Fitting a nanobody to a Nocardia beta-sandwich protein

The surface this nanobody covers is a patch of beta strands and neighbouring loops, one of them rich in proline. It belongs to the target, an LtfC/p132/Gp6 beta-sandwich domain-containing protein from Nocardia. Every structure here is a model, and every effect on binding is predicted from those models rather than measured.

Target sequence: MAIGRAPIREKLILTLEADFVHTIRLPTNRTFPSGTTIVLRFYPPGKTNTTQSIGQFSATVYPDRAEWKVESTQIDAIPDRAHYRIYVAYPEVPPLDHCWFVGDVSRQQ

Starting nanobody: QLQLVESGGGLVQAGGSMRLSCAASRNIGELDMGWHRQAPGKQRELVAKILAGQPYYADSVKGRFTISRDNTKNTVYLQMNSLKVEDTAVYYCAAYDFDEDESYWGQGTQVTVSS

A model of the two together, with the target as the first chain:
Amino acid sequence: MAIGRAPIREKLILTLEADFVHTIRLPTNRTFPSGTTIVLRFYPPGKTNTTQSIGQFSATVYPDRAEWKVESTQIDAIPDRAHYRIYVAYPEVPPLDHCWFVGDVSRQQ
Amino acid sequence: QLQLVESGGGLVQAGGSMRLSCAASRNIGELDMGWHRQAPGKQRELVAKILAGQPYYADSVKGRFTISRDNTKNTVYLQMNSLKVEDTAVYYCAAYDFDEDESYWGQGTQVTVSS
């Protein structure tokens, strides 16, 4: 796993009427510092203005992993081909963020 | 551009409670909002933060402090209960914008806890 400046480009799969459950795990020799915030943000399809998100969901952050459980009633509003980003902000002063993942939503049946 | 103004600080006896407020000059719904504090002779430390309804608390304040936000009033609160002398510090409201990679800070409000 790479922690760095270039985000990983991946499709994010959403299924109608299903909760979004996802876990990002760190390698066994790495941990999230206490106070790390991790957020999944969605943006409208097309050329994205990143200051105008259409939804955001924070992960529950543990030392070795970050977990989302987002109920279908909240996630079903995110359209096919929405853009997404996953940001990780460390608890430094000033905060340092990293965009770890970017991509598009693929709606599955 | 975002301005943050803290209020609610002051003198309180140990065991008491106090509520800090942080008024923002514009929408805070997508910001990582938080409270930091700096005691005399110490470095500024994170106390609590909240993003998308998910709070975080430093171990030293868990169970005693509660962070919340009211997006309709662009205001973040820190409810501080069971205050201890070691909570004495200047408390700063902070906001972080992931998309702009920008931090914003208030001027701070003094909280003094007397025994």
């Amino acid at each position: 796993m790479a922690i760095g400046r270039a985000p990983i480009r991946e499709k994010l799969i959403l299924t109608l009427e299903a909760d979004f459950v996802h876990t990002i795990r760190l390698p066994t020799n790495r941990t999230f510092p206490s106070g790390t915030t991790i957020v999944l943000r969605f943006y409208p399809p097309g050329k994205t203005n990143t200051t105008q998100s259409i939804g955001q969901f924070s992960a529950t952050v543990y030392p070795d992993r970050a977990e989302w459980k987002v109920e279908s009633t909240q996630i079903d509003a995110i359209p096919d081909r929405a853009h997404y980003r996953i940001y990780v902000a460390y608890p430094e002063v000033p905060p340092l963020d990293h965009c770890w993942f970017v991509g598009d939503v693929s709606r599955q049946q | 551009q975002l301005q943050l103004v803290e209020s609610g600080g002051g003198l309180v006896q140990a065991g008491g409670s106090m509520r800090l407020s942080c008024a923002a000059s514009r929408n805070i719904g997508e910001l990582d909002m938080g409270w930091h504090r700096q005691a005399p002779g110490k470095q500024r430390e994170l106390v609590a933060k909240i993003l998308a309804g998910q709070p975080y608390y430093a171990d030293s304040v868990k169970g005693r402090f509660t962070i919340s936000r009211d997006n309709t009033k662009n205001t973040v609160y820190l409810q501080m209960n069971s205050l201890k002398v070691e909570d004495t510090a200047v408390y700063y409201c902070a906001a972080y914008d992931f998309d702009e990679d920008e931090s914003y800070w208030g001027q701070g409000t003094q909280v003094t806890v007397s025994s």

Numbering runs sequentially along each chain, not by an antibody scheme. Each mutant is built on the best design so far, the working design, and compared with it.

What happens with Y56H in the binder's CDR2 and Y96I in CDR3? The mutant is predicted to bind far worse. Y56 lay against target S34 and G35, and Y96 against target P95 and D97, each also hydrogen bonding. The mutant cannot be placed reliably, so neither loss can be singled out.

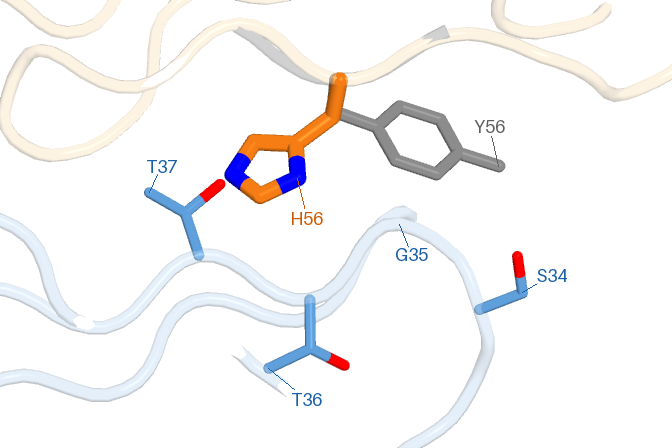
Y56H laid onto the earlier pose near target S34 and G35, with the old side chain gray, the new orange and target residues blue. The close-ups each come from a single predicted structure, whose polar contacts are dashed; the text counts only contacts that most of the models share.

How about Y56L and Y96P? This pair comes out far behind in the prediction, with no trustworthy pose. Neither side chain can hydrogen bond as tyrosine did, and proline may also distort the base of CDR3.

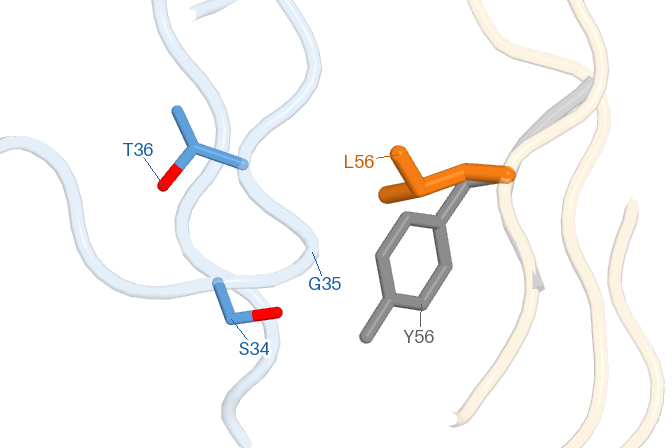
Y56L on the earlier pose, beside target S34 and G35.

What do Q54Y and D99T do? By the model, binding becomes much less likely. Binder Q54 rested on target S58, while D99 formed a salt bridge with target R41 and hydrogen bonds with Y43 and Y87. Threonine lacks that charge, a possible cause, though the new contacts are uncertain.

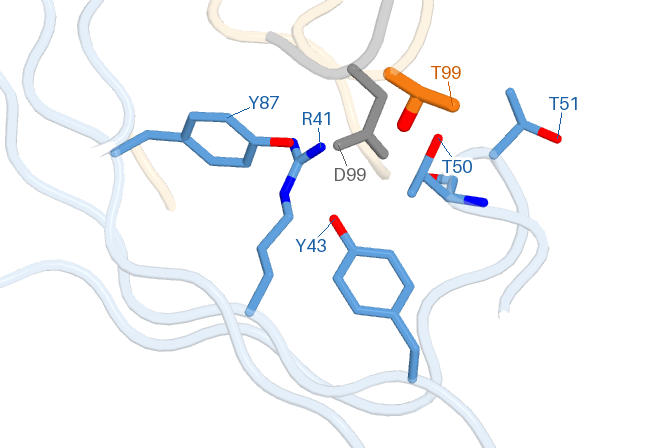
D99T on the earlier pose, near target R41, Y43 and Y87.

And G29Q with K49S? Predicted binding is far worse, and no clear pose emerges. The binder's G29 backbone hydrogen bonded to target Q56, and K49 to target T37 and the G35 backbone. Serine is probably too short to match lysine's reach.

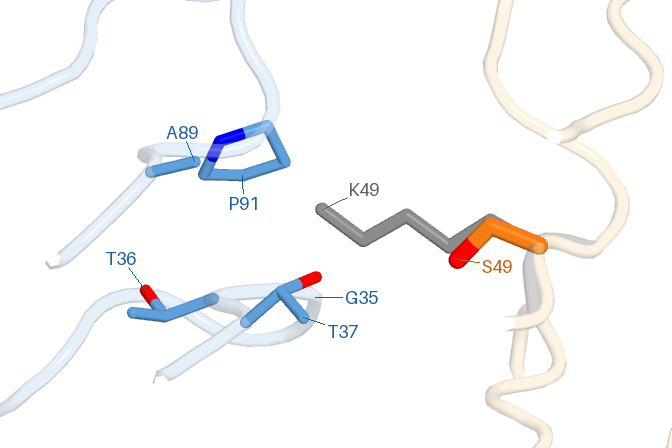
K49S on the earlier pose, near target G35 and T37.

What if CDR1 takes G29P and E30S? The mutant falls far behind in the prediction and has no dependable placement. Binder E30 hydrogen bonded to target S53 and, through its backbone, R41. Serine gives up length and charge, while proline may bend the backbone that met target Q56.

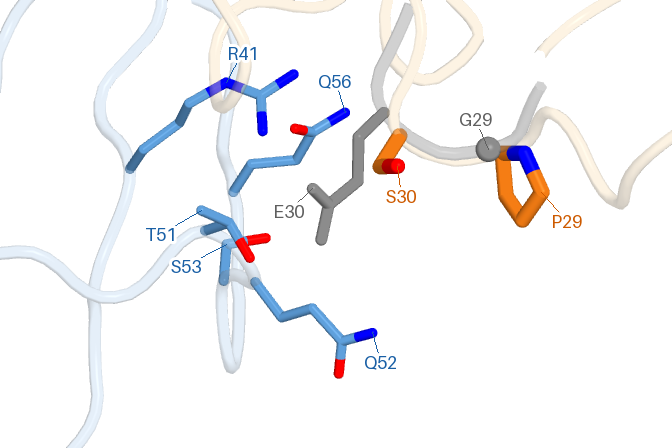
E30S and G29P near target R41, S53 and Q56.

How do E30W and D99L fare? They make binding much less likely, by the model, and leave the pose unsettled. Both replace acidic binder residues near target R41 with hydrophobic ones, plausibly leaving its positive charge without a partner.

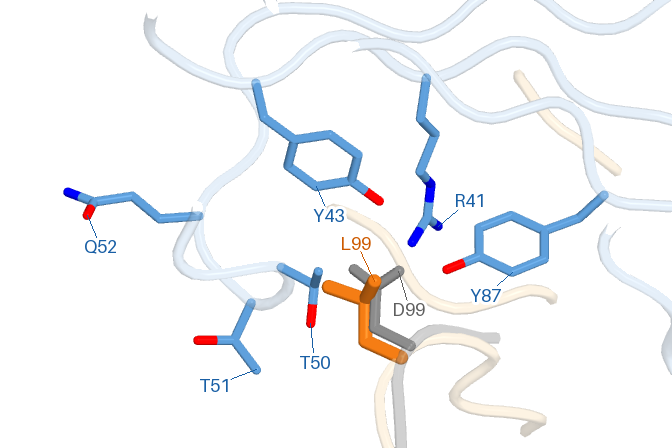
D99L on the earlier pose, near target R41, Y43 and Y87.

What about A52D with D99G? This mutant is predicted to bind better and becomes the working design. Binder A52 touched target Q56 and F57, whereas D52 hydrogen bonds to target S58. G99 gives up the links to target R41, Y43 and Y87, but its backbone bonds to target D97. The binder's own D97 now forms the salt bridge with R41, and E30 takes over from G29 in bonding to target Q56. Glycine's flexibility may allow a rearrangement that threonine and leucine did not, although A52D could also explain the gain.

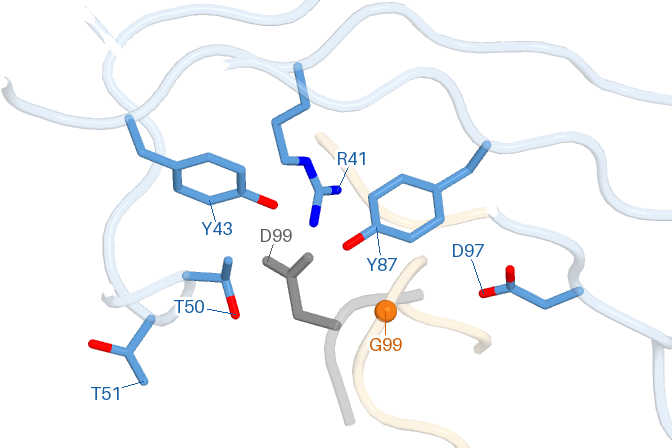
D99G among target R41, Y43, Y87 and D97.

What does Y96I do when paired with D101E? It comes out ahead in the prediction, and both mutations are kept. I96 loses tyrosine's hydrogen bond but lies along target P95, L96 and D97. Binder D101 sat near the like charge of target D97, while E101 only grazes L96. Framework residues H36 and L46 also gain contact with target P95 and P91. Closer packing or less repulsion may be responsible, and the earlier loss with Y96I may have owed more to Y56H or the different background.

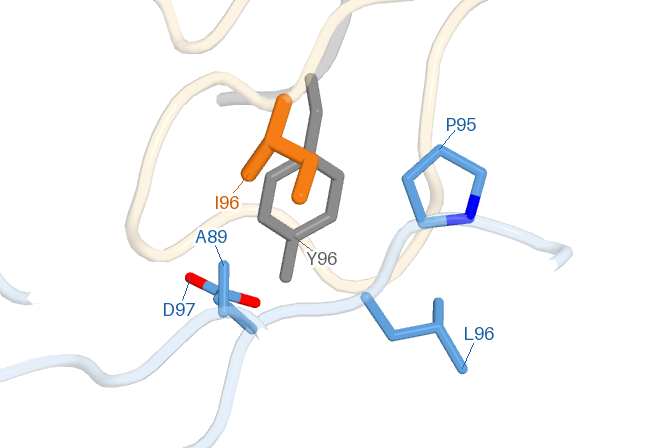
Y96I beside target P95, L96 and D97.

Where do G53D and Q54K in CDR2 lead? The mutant is more likely to bind, by the model, and both mutations join the working design. Neither position held a steady contact just beforehand, and D53 still has none. K54 hydrogen bonds to target S58 and the A59 backbone, suggesting that a long hydrogen bond donor suits this spot.

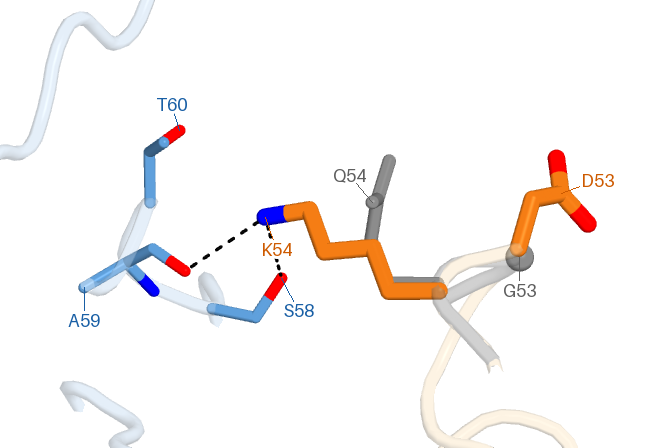
Q54K and G53D near target S58, A59 and T60.

What follows from D32K and E100Q? Binding is predicted to be far worse, with no reliable pose. Binder D32 hydrogen bonded to target T37, and E100 only brushed target D97. A long, positive lysine may be hard to accommodate beside T37.

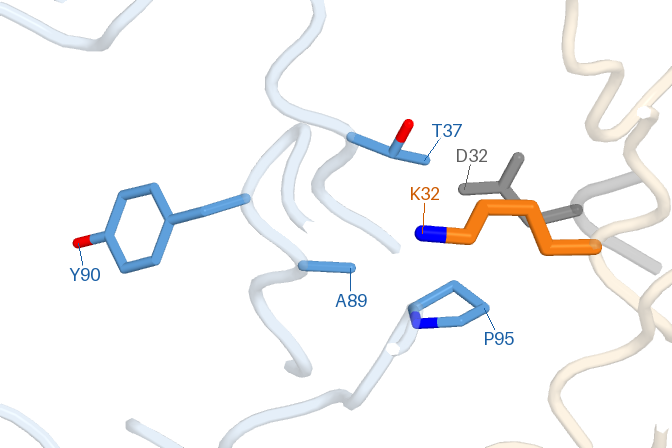
D32K near target T37, A89 and P95.

How does E30L do alongside I96Y? It lands far behind in the prediction. L30 keeps its contacts with target Q56 but loses glutamate's salt bridge to R41 and hydrogen bond to S53. Y96 regains its bond to target D97 but leaves L96, and the framework contacts of H36 and L46 disappear. Either mutation could contribute.

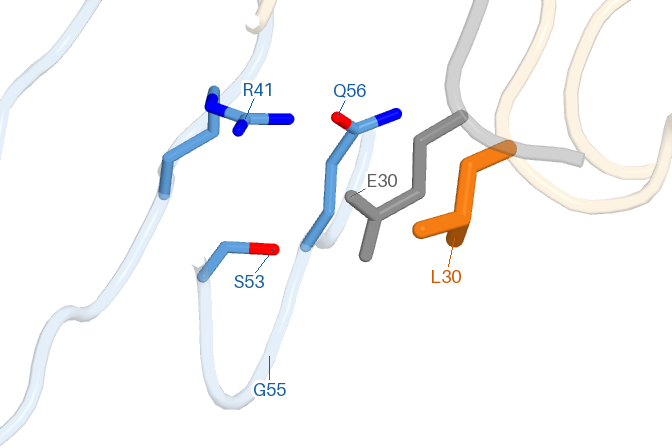
E30L near target R41, S53 and Q56.

Suppose the binder's CDR3 takes D97Y and F98L? The model makes binding much less likely and cannot settle on a pose. Tyrosine cannot keep the salt bridge to target R41, and leucine probably fills less of the space F98 occupied against target V39, Y87, A89 and D97.

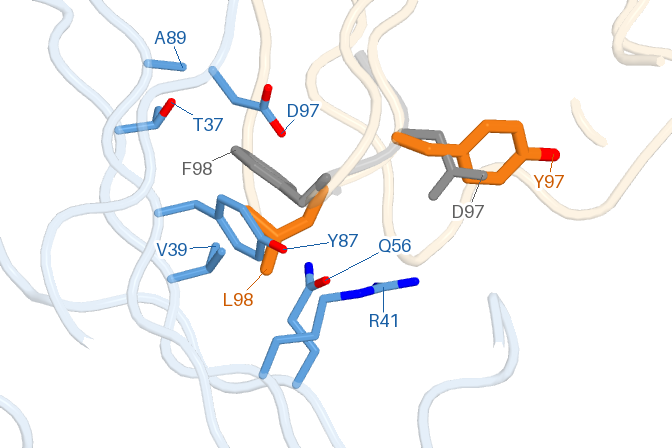
Binder F98L and D97Y on the earlier pose, near target V39, R41 and Y87.

What comes of K54M and S103F? The mutant is predicted to bind much worse. M54 merely skims target S58 and A59, where lysine hydrogen bonded. F103 spreads over target P94, P95 and L96 but loses serine's bond to the P95 backbone, and binder H36 and W105 lose contacts with that loop. The added hydrophobic surface apparently does not repay these losses.

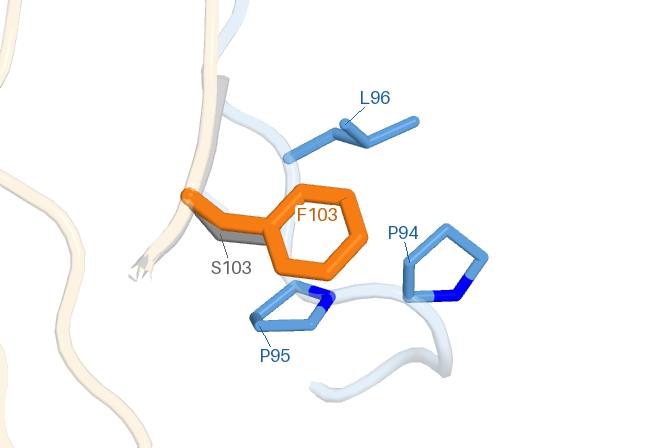
S103F beside target P94, P95 and L96.

And a pair of leucines, D32L and I96L? The prediction is about level, so the working design stays. L32 loses the hydrogen bond to target T37 and only grazes T37 and A89. Binder L96 still touches target L96 and D97, but not P95. That hydrogen bond seems dispensable, unless the mutations offset each other.

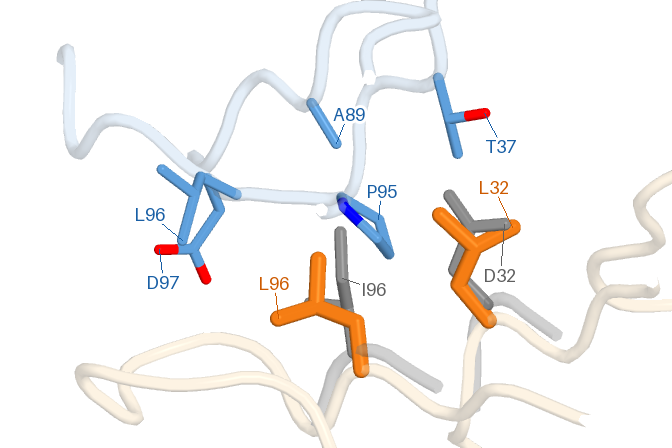
Binder I96L and D32L near target T37, P95, L96 and D97.

What is the effect of K49L with Y56T? Predicted binding drops sharply, and the placement is uncertain. Leucine cannot make lysine's hydrogen bonds to target G35 and T37, and threonine probably cannot span target S34, G35 and P91 as the tyrosine ring did.

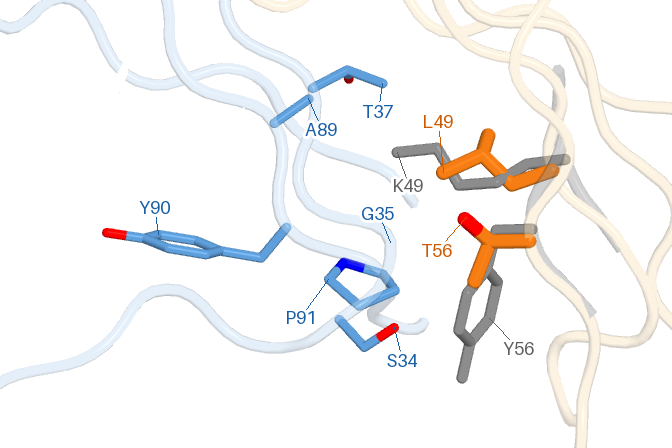
K49L and Y56T on the earlier pose, near target G35, T37 and P91.

How do L51H and G99Y compare? They trail far behind in the prediction, without a credible pose. Binder L51 leaned on target T37, where the more polar histidine may fit poorly. Tyrosine may disfavor the backbone shape that let G99 bond to target D97.

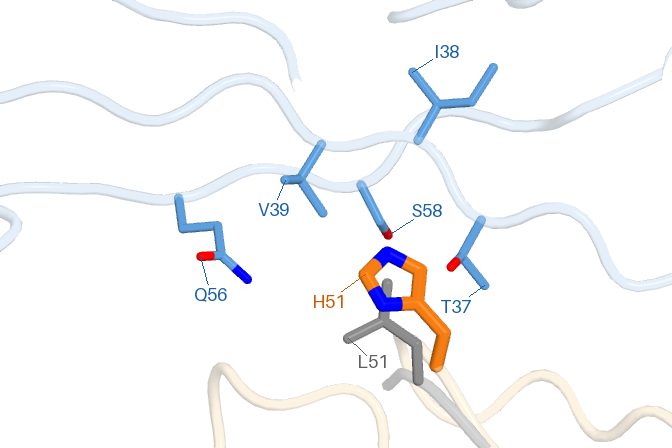
L51H on the earlier pose, near target T37 and V39.

What about G29A and K54Q? The mutant is much less likely to bind, by the model. Binder position 29 has no steady contact either way, and Q54 keeps the bond to target S58 but not A59. Farther off, binder D97 and F98 lose their links to target R41, an indirect change that the local contacts do not explain.

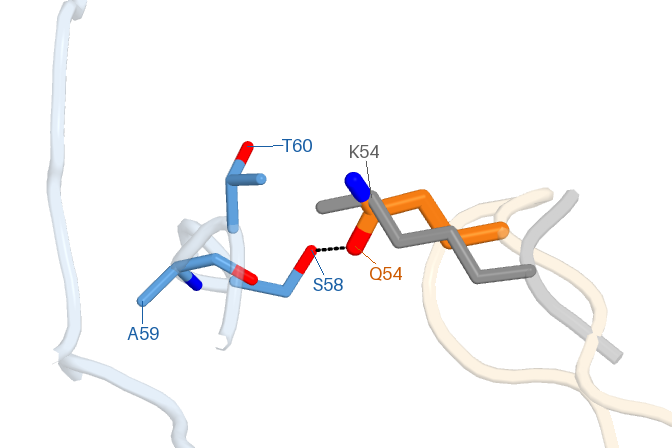
K54Q near target S58, A59 and T60.

What happens with D52T and S103T? Binding is predicted to be far worse. T52 loses aspartate's hydrogen bond to target S58. T103 keeps serine's contacts with target P95, but binder I96 parts from target L96 and W105 from target P94. The lost bond or crowding by the extra methyl at 103 could be responsible.

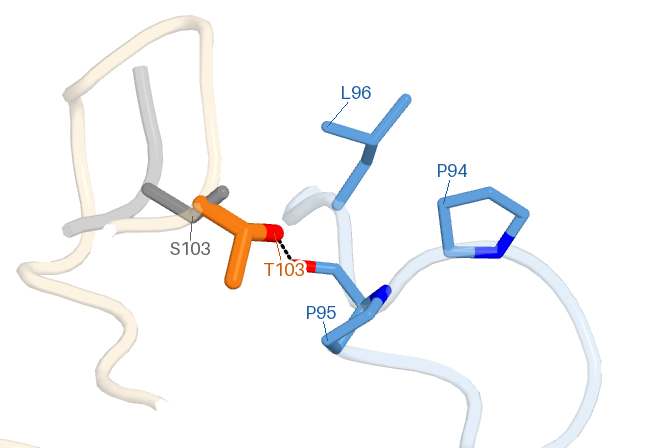
S103T beside target P94, P95 and L96.

The best design overall carries A52D, G53D, Q54K, Y96I, D99G and D101E. It is predicted to bind far better than the start, with a confidently modelled interface.

Final sequence: QLQLVESGGGLVQAGGSMRLSCAASRNIGELDMGWHRQAPGKQRELVAKILDDKPYYADSVKGRFTISRDNTKNTVYLQMNSLKVEDTAVYYCAAIDFGEEESYWGQGTQVTVSS

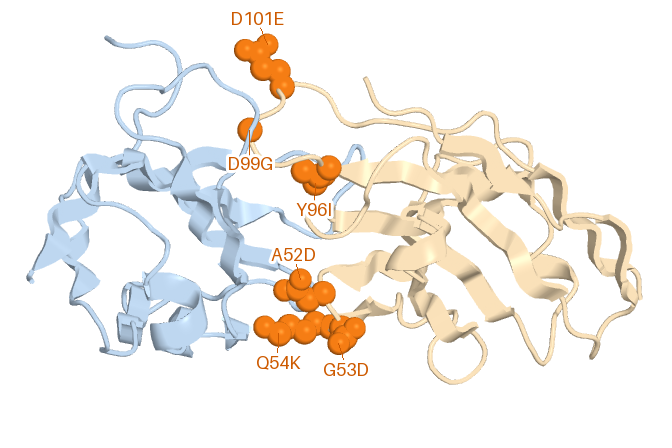
The final complex, with the target pale blue, the binder pale orange and side chains that differ from the start as orange spheres.

Across the target's strands, the predictions favor acidic residues at binder positions 30 and 97 to pair with target R41, phenylalanine at 98 against target V39, Y87 and A89, and flexible glycine at 99. In CDR2 they favor lysine at 49 and leucine at 51 near target T37, aspartate at 52 and lysine at 54 for hydrogen bonds around target S58, and tyrosine at 56 over target S34 and G35. Along the proline-rich loop, they favor an aliphatic residue at binder 96 and a small serine at 103, with framework H36, L46 and W105 packed close.

Mutants that remove the acids at 30 or 97, strip CDR2's hydrogen bonds, enlarge 103 or put lysine at 32 all fare poorly in the prediction. Because the mutations come in pairs, each single-position preference remains an inference.